The binder, a nanobody, covers a patch of an acyl-CoA thioesterase from Pseudomonadota where a cluster of hydrophobic side chains lies beside loops rich in lysine and arginine, with a few acidic residues among them.

Target sequence: MKTHIHRLHVEWGDADPARIVFYPRYFAWFDAGTRHLWESVGIDMRTIFDQHGVVGIPIAEANAKFLSPSKFGDVIEIHSSIPEWGEKHFLVTHKVFNAGVQAVEGYERRVWAAERPDKPGRLKALPVPDEIRKLFE

Starting nanobody: EVQLVESGGGLVQAGGSLRLFCAASGFTVSDYWMAWLRQAPGKRREWVALIRGNGRPIYAKSVKDRFTISRDNAKNTVSLQMNSLKPEDTAIYFCAKDSDDDWGDYDSWGQGTQVTVSS

Predicted complex (target, then binder):
């Protein structure tokens, strides 16, 4: 199972009035962690979806548990991996470490999705190509 | 009640051909995305071919140009023509109906039909 570690500095704009990370920032960091993980296995995120006739990997579900706060000036690590593959979806898990302590855990359930030709403006989950899934094994 | 029944599996020599059939009841096949999937012993289930509404079929890379999915709206069936068969095509083949949900999984499955390709 492939894991990618994305390190970042908590900035002034990432904090809320309680002087800890404003919680929606973690979801933005999860999304970036997913992109970095995909690029780390050789996927070109600018082209891969068009090559497969899909629009991307939109979110069907996202969740986080906030175990301890992080603040401006902290250096955190987002550890991302894909422990579970379904037919048309996959689970990306994220663990956030601050000074070696797990501060947040979360996940994104994402689908392999294309435009529906029968319902304009709608998307449809399609089978994940085996050659994509195998890159993360 | 939605029901899918696969048939046409069997033993065939490498290089040979088989045609699989999926008889559907309780729904109209042309209204849904229909799929063939297969599972070889000790391997995860993988998709093989997909046919959508009035769109073009989509094939897994491993079977492209050898397999053809089609449907017969009058008989309410989906079929899979398998040509140039190889031992690695040995598997149980399943017919599946996609869900009505945009993000949904396949919601109805047949019991499967065994295809065995001898070398």
């Amino acid at each position: 199972m492939k894991t990618h570690i994305h390190r970042l500095h908590v900035e002034w704009g990432d904090a809320d009035p309680a002087r800890i990370v404003f919680y929606p920032r973690y979801f933005a960091w999860f999304d970036a962690g997913t992109r970095h993980l995909w690029e780390s296995v050789g996927i070109d995120m600018r082209t891969i979806f068009d090559q497969h006739g899909v629009v991307g990997i939109p979110i069907a579900e996202a969740n986080a548990k906030f175990l301890s706060p992080s603040k401006f000036g902290d250096v955190i690590e987002i550890h991302s991996s894909i422990p579970e593959w379904g037919e048309k979806h996959f689970l990306v898990t994220h663990k956030v470490f601050n000074a070696g302590v797990q501060a947040v855990e979360g996940y994104e359930r994402r689908v392999w999705a294309a435009e529906r030709p029968d319902k304009p403006g709608r998307l449809k989950a399609l089978p994940v190509p085996d050659e994509i899934r195998k890159l993360f094994e | 009640e939605v029901q899918l029944v696969e048939s046409g599996g069997g033993l065939v020599q490498a290089g040979g051909s088989l045609r699989l059939f999926c008889a559907a009841s309780g729904f109209t096949v042309s209204d849904y995305w229909m799929a063939w999937l297969r599972q070889a012993p000790g391997k995860r289930r993988e998709w093989v071919a997909l046919i959508r509404g009035n769109g073009r079929p989509i094939y897994a890379k491993s079977v492209k140009d050898r397999f053809t999915i089609s449907r017969d709206n009058a008989k309410n069936t989906v079929s899979l023509q398998m040509n140039s068969l190889k031992p690695e095509d040995t598997a149980i083949y399943f017919c599946a109906k996609d869900s009505d949900d945009d993000w949904g999984d396949y919601d109805s499955w047949g019991q499967g039909t065994q295809v065995t390709v001898s070398s």

Numbering runs sequentially along each chain and follows no antibody scheme. Nothing here rests on measured affinity: structures and outcomes alike are computed predictions. Each variant is made from the baseline, the best design so far, and compared with it. All mutations are in the binder.

The first variant pairs Arg52Met in CDR2 with Trp103Phe in CDR3. Arg52 has no lasting target contact, while Trp103 lies against the target's Pro58, Ala60, Val111, Ala113, Leu123, Lys124 and Ala125. The pair ranks higher and becomes the baseline. Met52 reaches target Pro117, and Phe103 keeps the hydrophobic cluster of Pro58, Ala60, Val111 and Leu123. Both are plausible nonpolar matches, but their contributions cannot be separated.

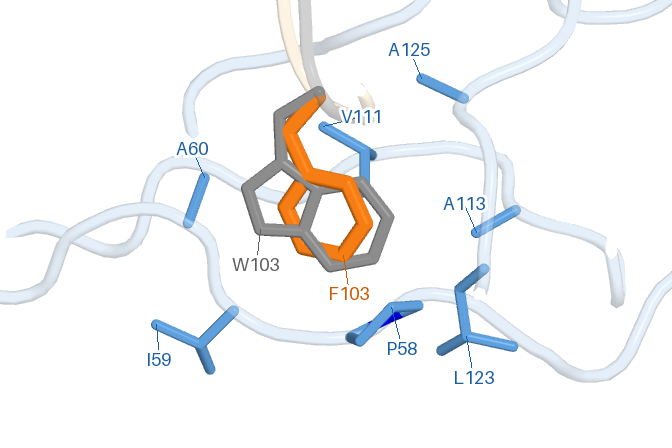
Trp103Phe near target Pro58, Ala60, Val111 and Leu123, with the old side chain gray, the new one orange and the target's residues blue. Each close-up shows one of several predicted models, with close polar atoms joined by dashes; a bond that most other predictions lack is treated as absent in the text.

Asp105Ile replaces a CDR3 residue that hydrogen-bonds to target His89. The calculation strongly disfavors it and finds no reliable placement for the binder. Isoleucine's side chain cannot make that bond, which suggests that the polar contact helps seat the loop.

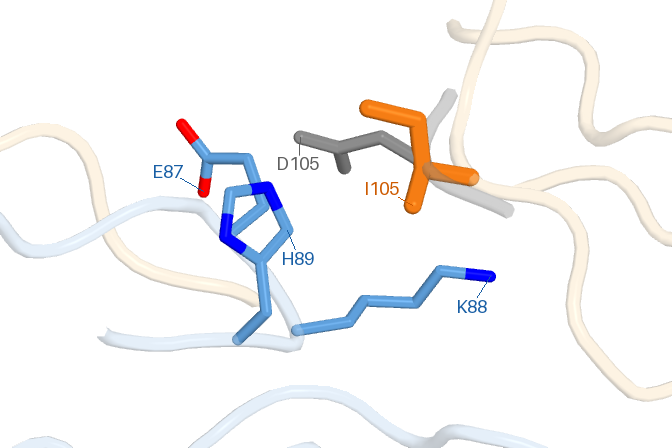
Asp105Ile, overlaid on the baseline pose, beside target Glu87, Lys88 and His89.

Next door, Gly104Arg alters a residue whose backbone hydrogen-bonds to target Lys88. This variant ranks lower. Arg104 only grazes Lys88, although binder Asp100 gains a salt bridge to target Lys119. The loop may need glycine's small size or flexibility here.

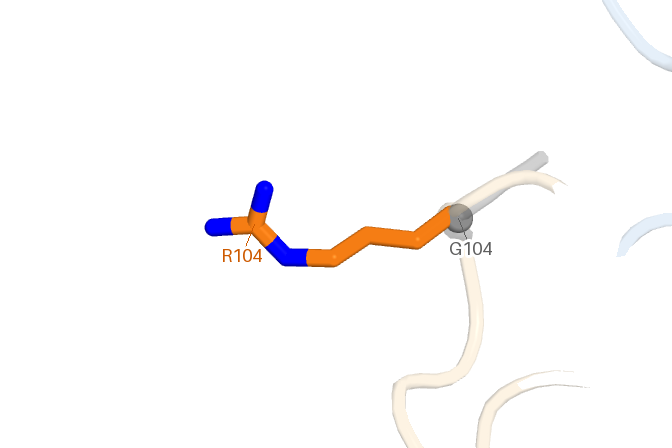
Gly104Arg, with no target residue near enough to be drawn.

Phe103Glu puts an acid in place of the CDR3 ring that rests on the target's hydrophobic cluster. It is predicted to bind far more weakly, and no dependable complex emerges. The likely cost is burying a charge among nonpolar side chains while giving up the ring's packing.

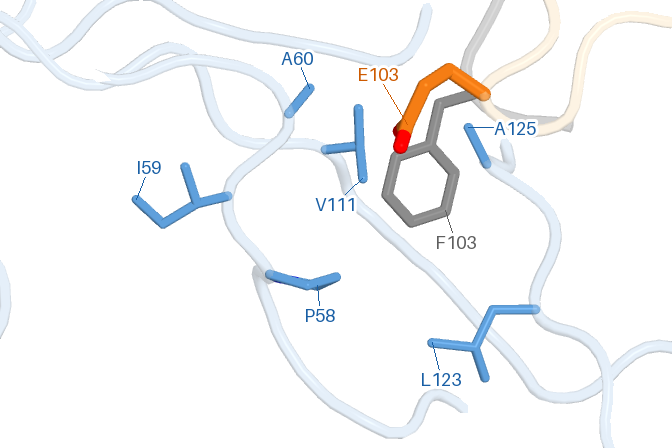
Phe103Glu, overlaid on the baseline pose, among target Pro58, Ala60, Val111 and Leu123.

Asp102Gln changes a CDR3 residue that forms salt bridges with target Arg116 and Arg122, leans on Leu123 and shares a backbone hydrogen bond with Ala125. The ranking is essentially unchanged, and the baseline keeps Asp102. Glutamine loses the salt bridges but retains the other contacts, so the charge appears dispensable.

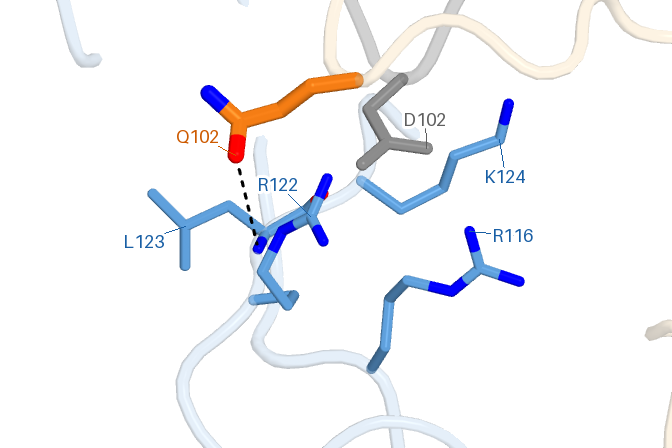
Asp102Gln with target Arg116, Arg122, Leu123 and Lys124.

In CDR1, Trp33Tyr exchanges the ring lying against target Lys124 and Leu126. The variant ranks far higher and is carried forward. Tyr33 touches the same residues, while binder Leu50 loses contact with target Pro127. The smaller ring may fit more comfortably, but the contacts do not explain so large a gain.

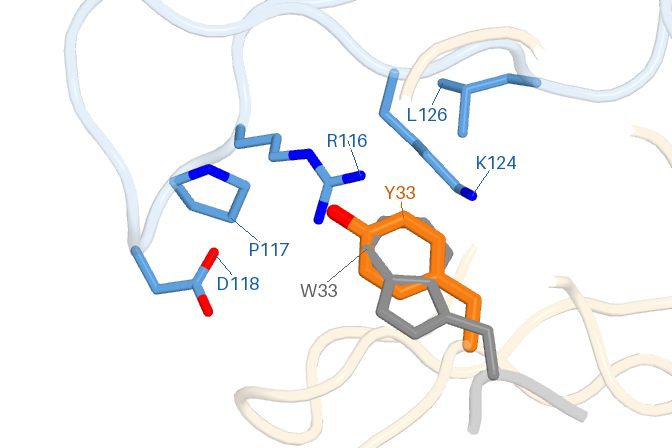
Trp33Tyr near target Pro117, Lys124 and Leu126.

Asp100Asn, Asp102Asn and Gly104Ala come together in CDR3. The backbones of Asp100 and Gly104 hydrogen-bond to target Arg116 and Lys88 respectively, and Asp102 engages target Arg116, Arg122, Leu123 and Ala125. The combination ranks far worse, leaving the binder's position uncertain. Since Asp102 could lose its charge to glutamine, suspicion falls on replacing the glycine or removing two acids at once, though neither is isolated.

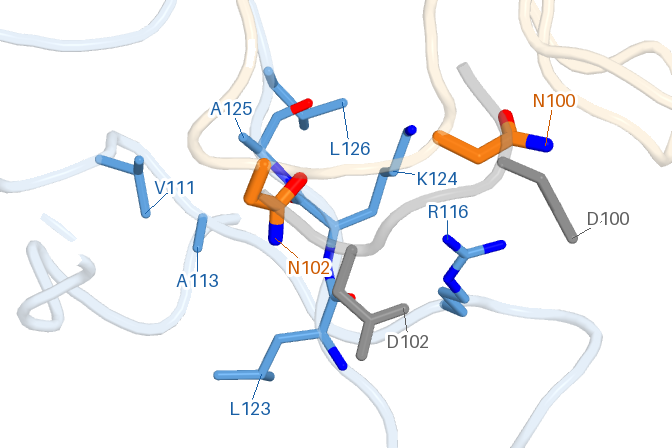
Asp102Asn and Asp100Asn, overlaid on the baseline pose, near target Arg116, Leu123, Lys124 and Ala125.

Another variant combines Gly53Arg and Ile58Leu in CDR2 with Phe103Tyr in CDR3. Gly53 has no consistent partner, Ile58 brushes target Leu126, and Phe103 sits on the hydrophobic cluster. The calculation favors this set, and all three mutations enter the baseline. Arg53 forms a salt bridge with target Asp118, though it also approaches the like charges of Arg116 and Lys119. Leu58 and Tyr103 keep their predecessors' contacts, and binder Leu50 regains target Pro127. The salt bridge could account for the gain, but no single mutation can be credited.

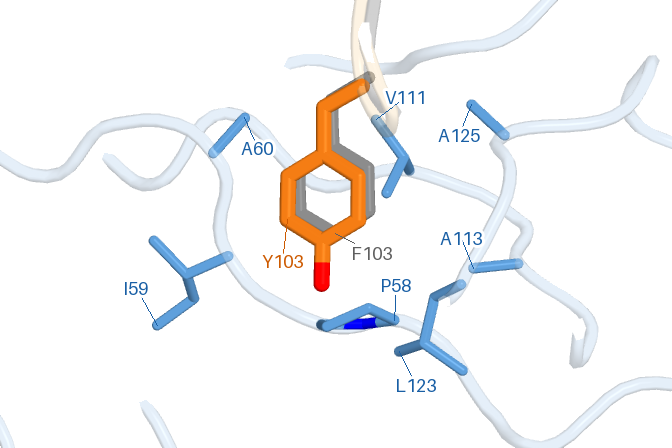
Phe103Tyr among target Pro58, Ala60, Val111 and Leu123.

Asp101Trp and Tyr103Leu alter CDR3 where the Asp101 backbone bonds to target Lys124 and Tyr103 covers the hydrophobic cluster. Predicted binding is much weaker, with no trustworthy arrangement of the two chains. Leucine may fill the space less well than a ring, or the bulky tryptophan may disturb the loop.

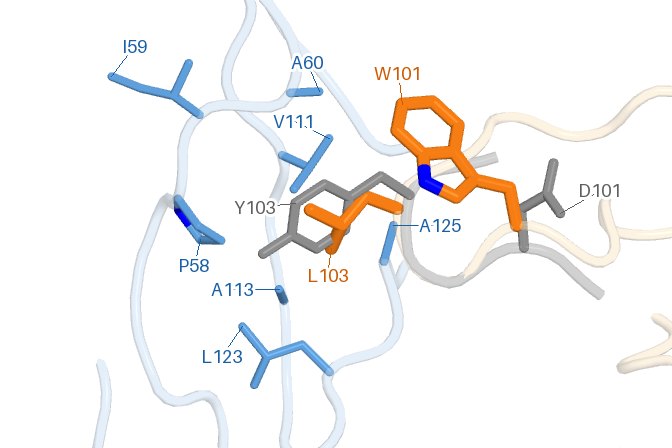
Tyr103Leu and Asp101Trp with target Pro58, Ala60, Val111 and Leu123.

Also in CDR3, Asp102Tyr is paired with Tyr106Leu. Asp102 contacts target Arg116, Arg122, Leu123 and Ala125, and Tyr106 lies along target Glu87 and Lys88. This variant ranks far below the baseline, and its bound geometry is unresolved. Crowding at position 102 and lost aromatic packing at 106 are both possible causes.

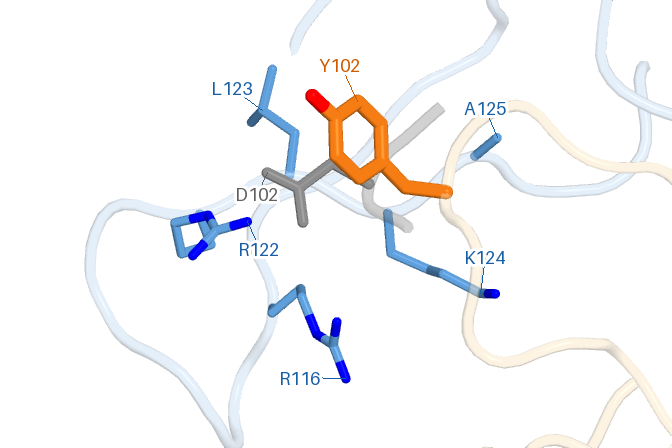
Asp102Tyr beside target Arg116, Arg122, Leu123 and Ala125.

Asp98Ile replaces the CDR3 acid that forms salt bridges with target Lys88 and Lys124. It ranks far worse. Ile98 hardly reaches either lysine. Binder Asp100 and Asp105 pick up salt bridges to target Arg116 and Lys88 respectively, but Asp105 loses its bond to target His89, and binder Leu37 leaves target Glu87. An acid between the two lysines seems to anchor the loop in a way that the new pairings cannot.

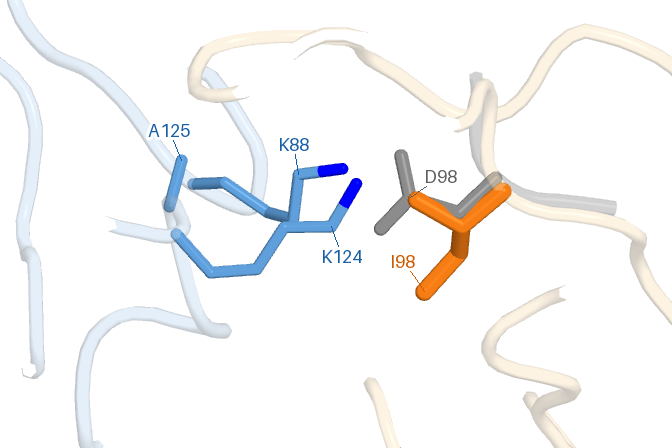
Asp98Ile with target Lys88, Lys124 and Ala125.

Leu58Asp in CDR2 joins Gly104Lys and Tyr106Phe in CDR3. On the target, Leu58 skims Leu126, the Gly104 backbone bonds to Lys88, and Tyr106 rests on Glu87 and Lys88. The result is strongly disfavored by the calculation. Asp58 has no stable contact, Lys104 keeps the backbone bond, and Phe106 adds target Pro127. Elsewhere, binder Glu46 meets target Asp130 and binder Asp100 pairs with target Arg116, while binder Leu50 and Met52 come off their prolines. That lost packing, or an added positive charge near Lys88, may be responsible.

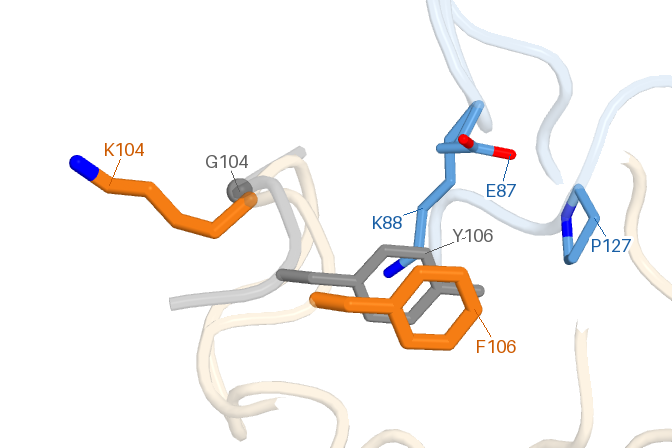
Tyr106Phe and Gly104Lys near target Glu87, Lys88 and Pro127.

Tyr103Trp returns the starting residue to CDR3, where tyrosine touches target Pro58, Ala60, Val111 and Leu123. The two rank about level, so Tyr103 stays. Tryptophan extends to target Ala113, Lys124 and Ala125, and binder Asn54 and Lys61 settle against target Pro117 and Glu131. Tyrosine apparently covers the cluster well enough that broader contact adds little.

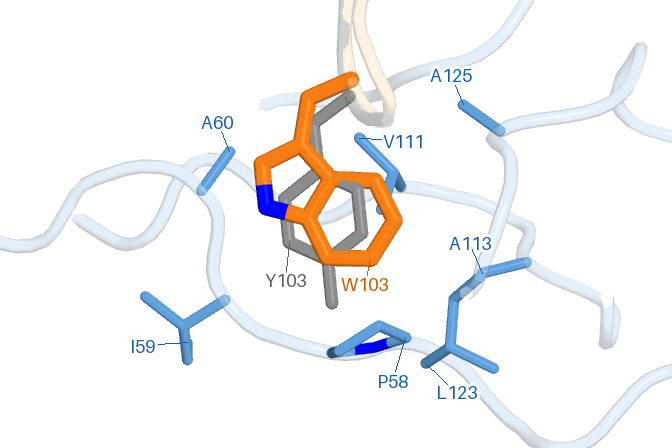
Tyr103Trp among target Pro58, Val111, Ala113, Leu123 and Ala125.

Tyr33Phe in CDR1 is combined with Arg53Thr and Asn54Asp in CDR2. Tyr33 lies on target Lys124 and Leu126, Arg53 pairs with target Asp118, and Asn54 just reaches target Pro117. Together they rank lower. Phe33 keeps the earlier packing, both it and Asp54 rest on Pro117, and Thr53 hydrogen-bonds to Asp118. The backbone bond from binder Asp100 to target Arg116 disappears. Losing that bond, the salt bridge or the tyrosine hydroxyl could each contribute.

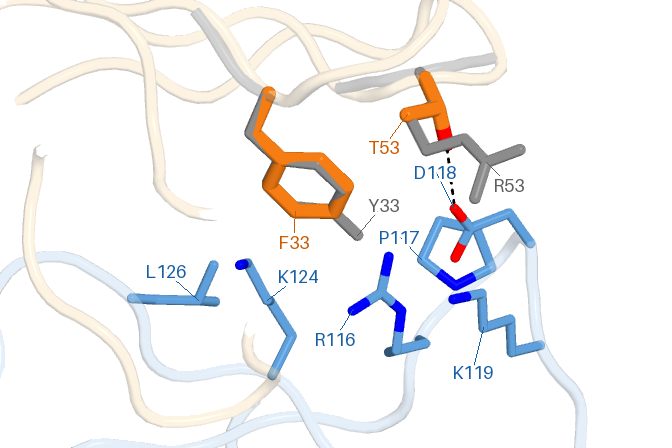
Tyr33Phe and Arg53Thr with target Pro117, Asp118, Lys124 and Leu126.

Asn54Trp enlarges the CDR2 residue at the edge of target Pro117. The variant is predicted to bind more weakly. Trp54 presses against Pro117 and Asp118, but binder Met52 loses Pro117 and binder Asp100 loses its backbone bond to target Arg116. The large ring probably gains its contacts at the expense of more useful ones.

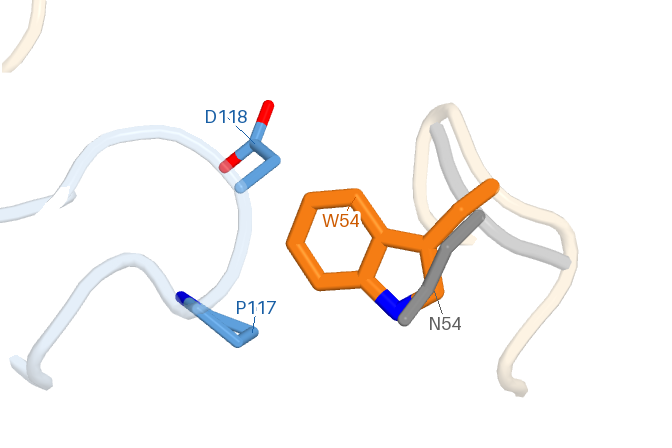
Asn54Trp beside target Pro117 and Asp118.

The best design overall carries Trp33Tyr, Arg52Met, Gly53Arg, Ile58Leu and Trp103Tyr. It ranks far above the start, and its interface is predicted with confidence.

Final nanobody: EVQLVESGGGLVQAGGSLRLFCAASGFTVSDYYMAWLRQAPGKRREWVALIMRNGRPLYAKSVKDRFTISRDNAKNTVSLQMNSLKPEDTAIYFCAKDSDDDYGDYDSWGQGTQVTVSS

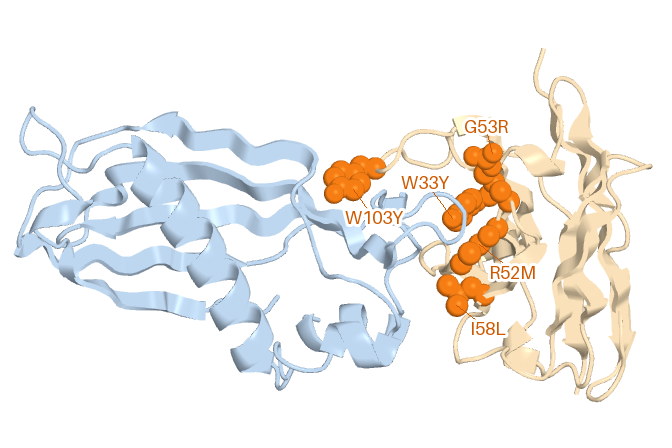
The whole final complex, with the target pale blue, the binder pale orange and the side chains that differ from the start as orange spheres.

The predictions favor a binder whose CDR3 sets an aromatic ring at position 103 on the target's Pro58, Ala60, Val111 and Leu123, with tyrosine and tryptophan about equal. Around that ring, they favor Asp98 between target Lys88 and Lys124, Asp105 at target His89, and glycine at 104. Binder position 102 accepts aspartate or glutamine, both of which keep the backbone pairing with target Ala125. In CDR1, tyrosine at 33 is much preferred to tryptophan against target Lys124 and Leu126. Binder Met52 on target Pro117, Arg53 beside target Asp118 and Tyr106 along target Glu87 and Lys88 also belong to the favored design, though their support comes only from combined mutations.

The changes to avoid, by these predictions, are an acid at 103, isoleucine in place of the acids at 98 or 105, a side chain added at 104 (tested alone only as arginine), and a bulky ring at 54.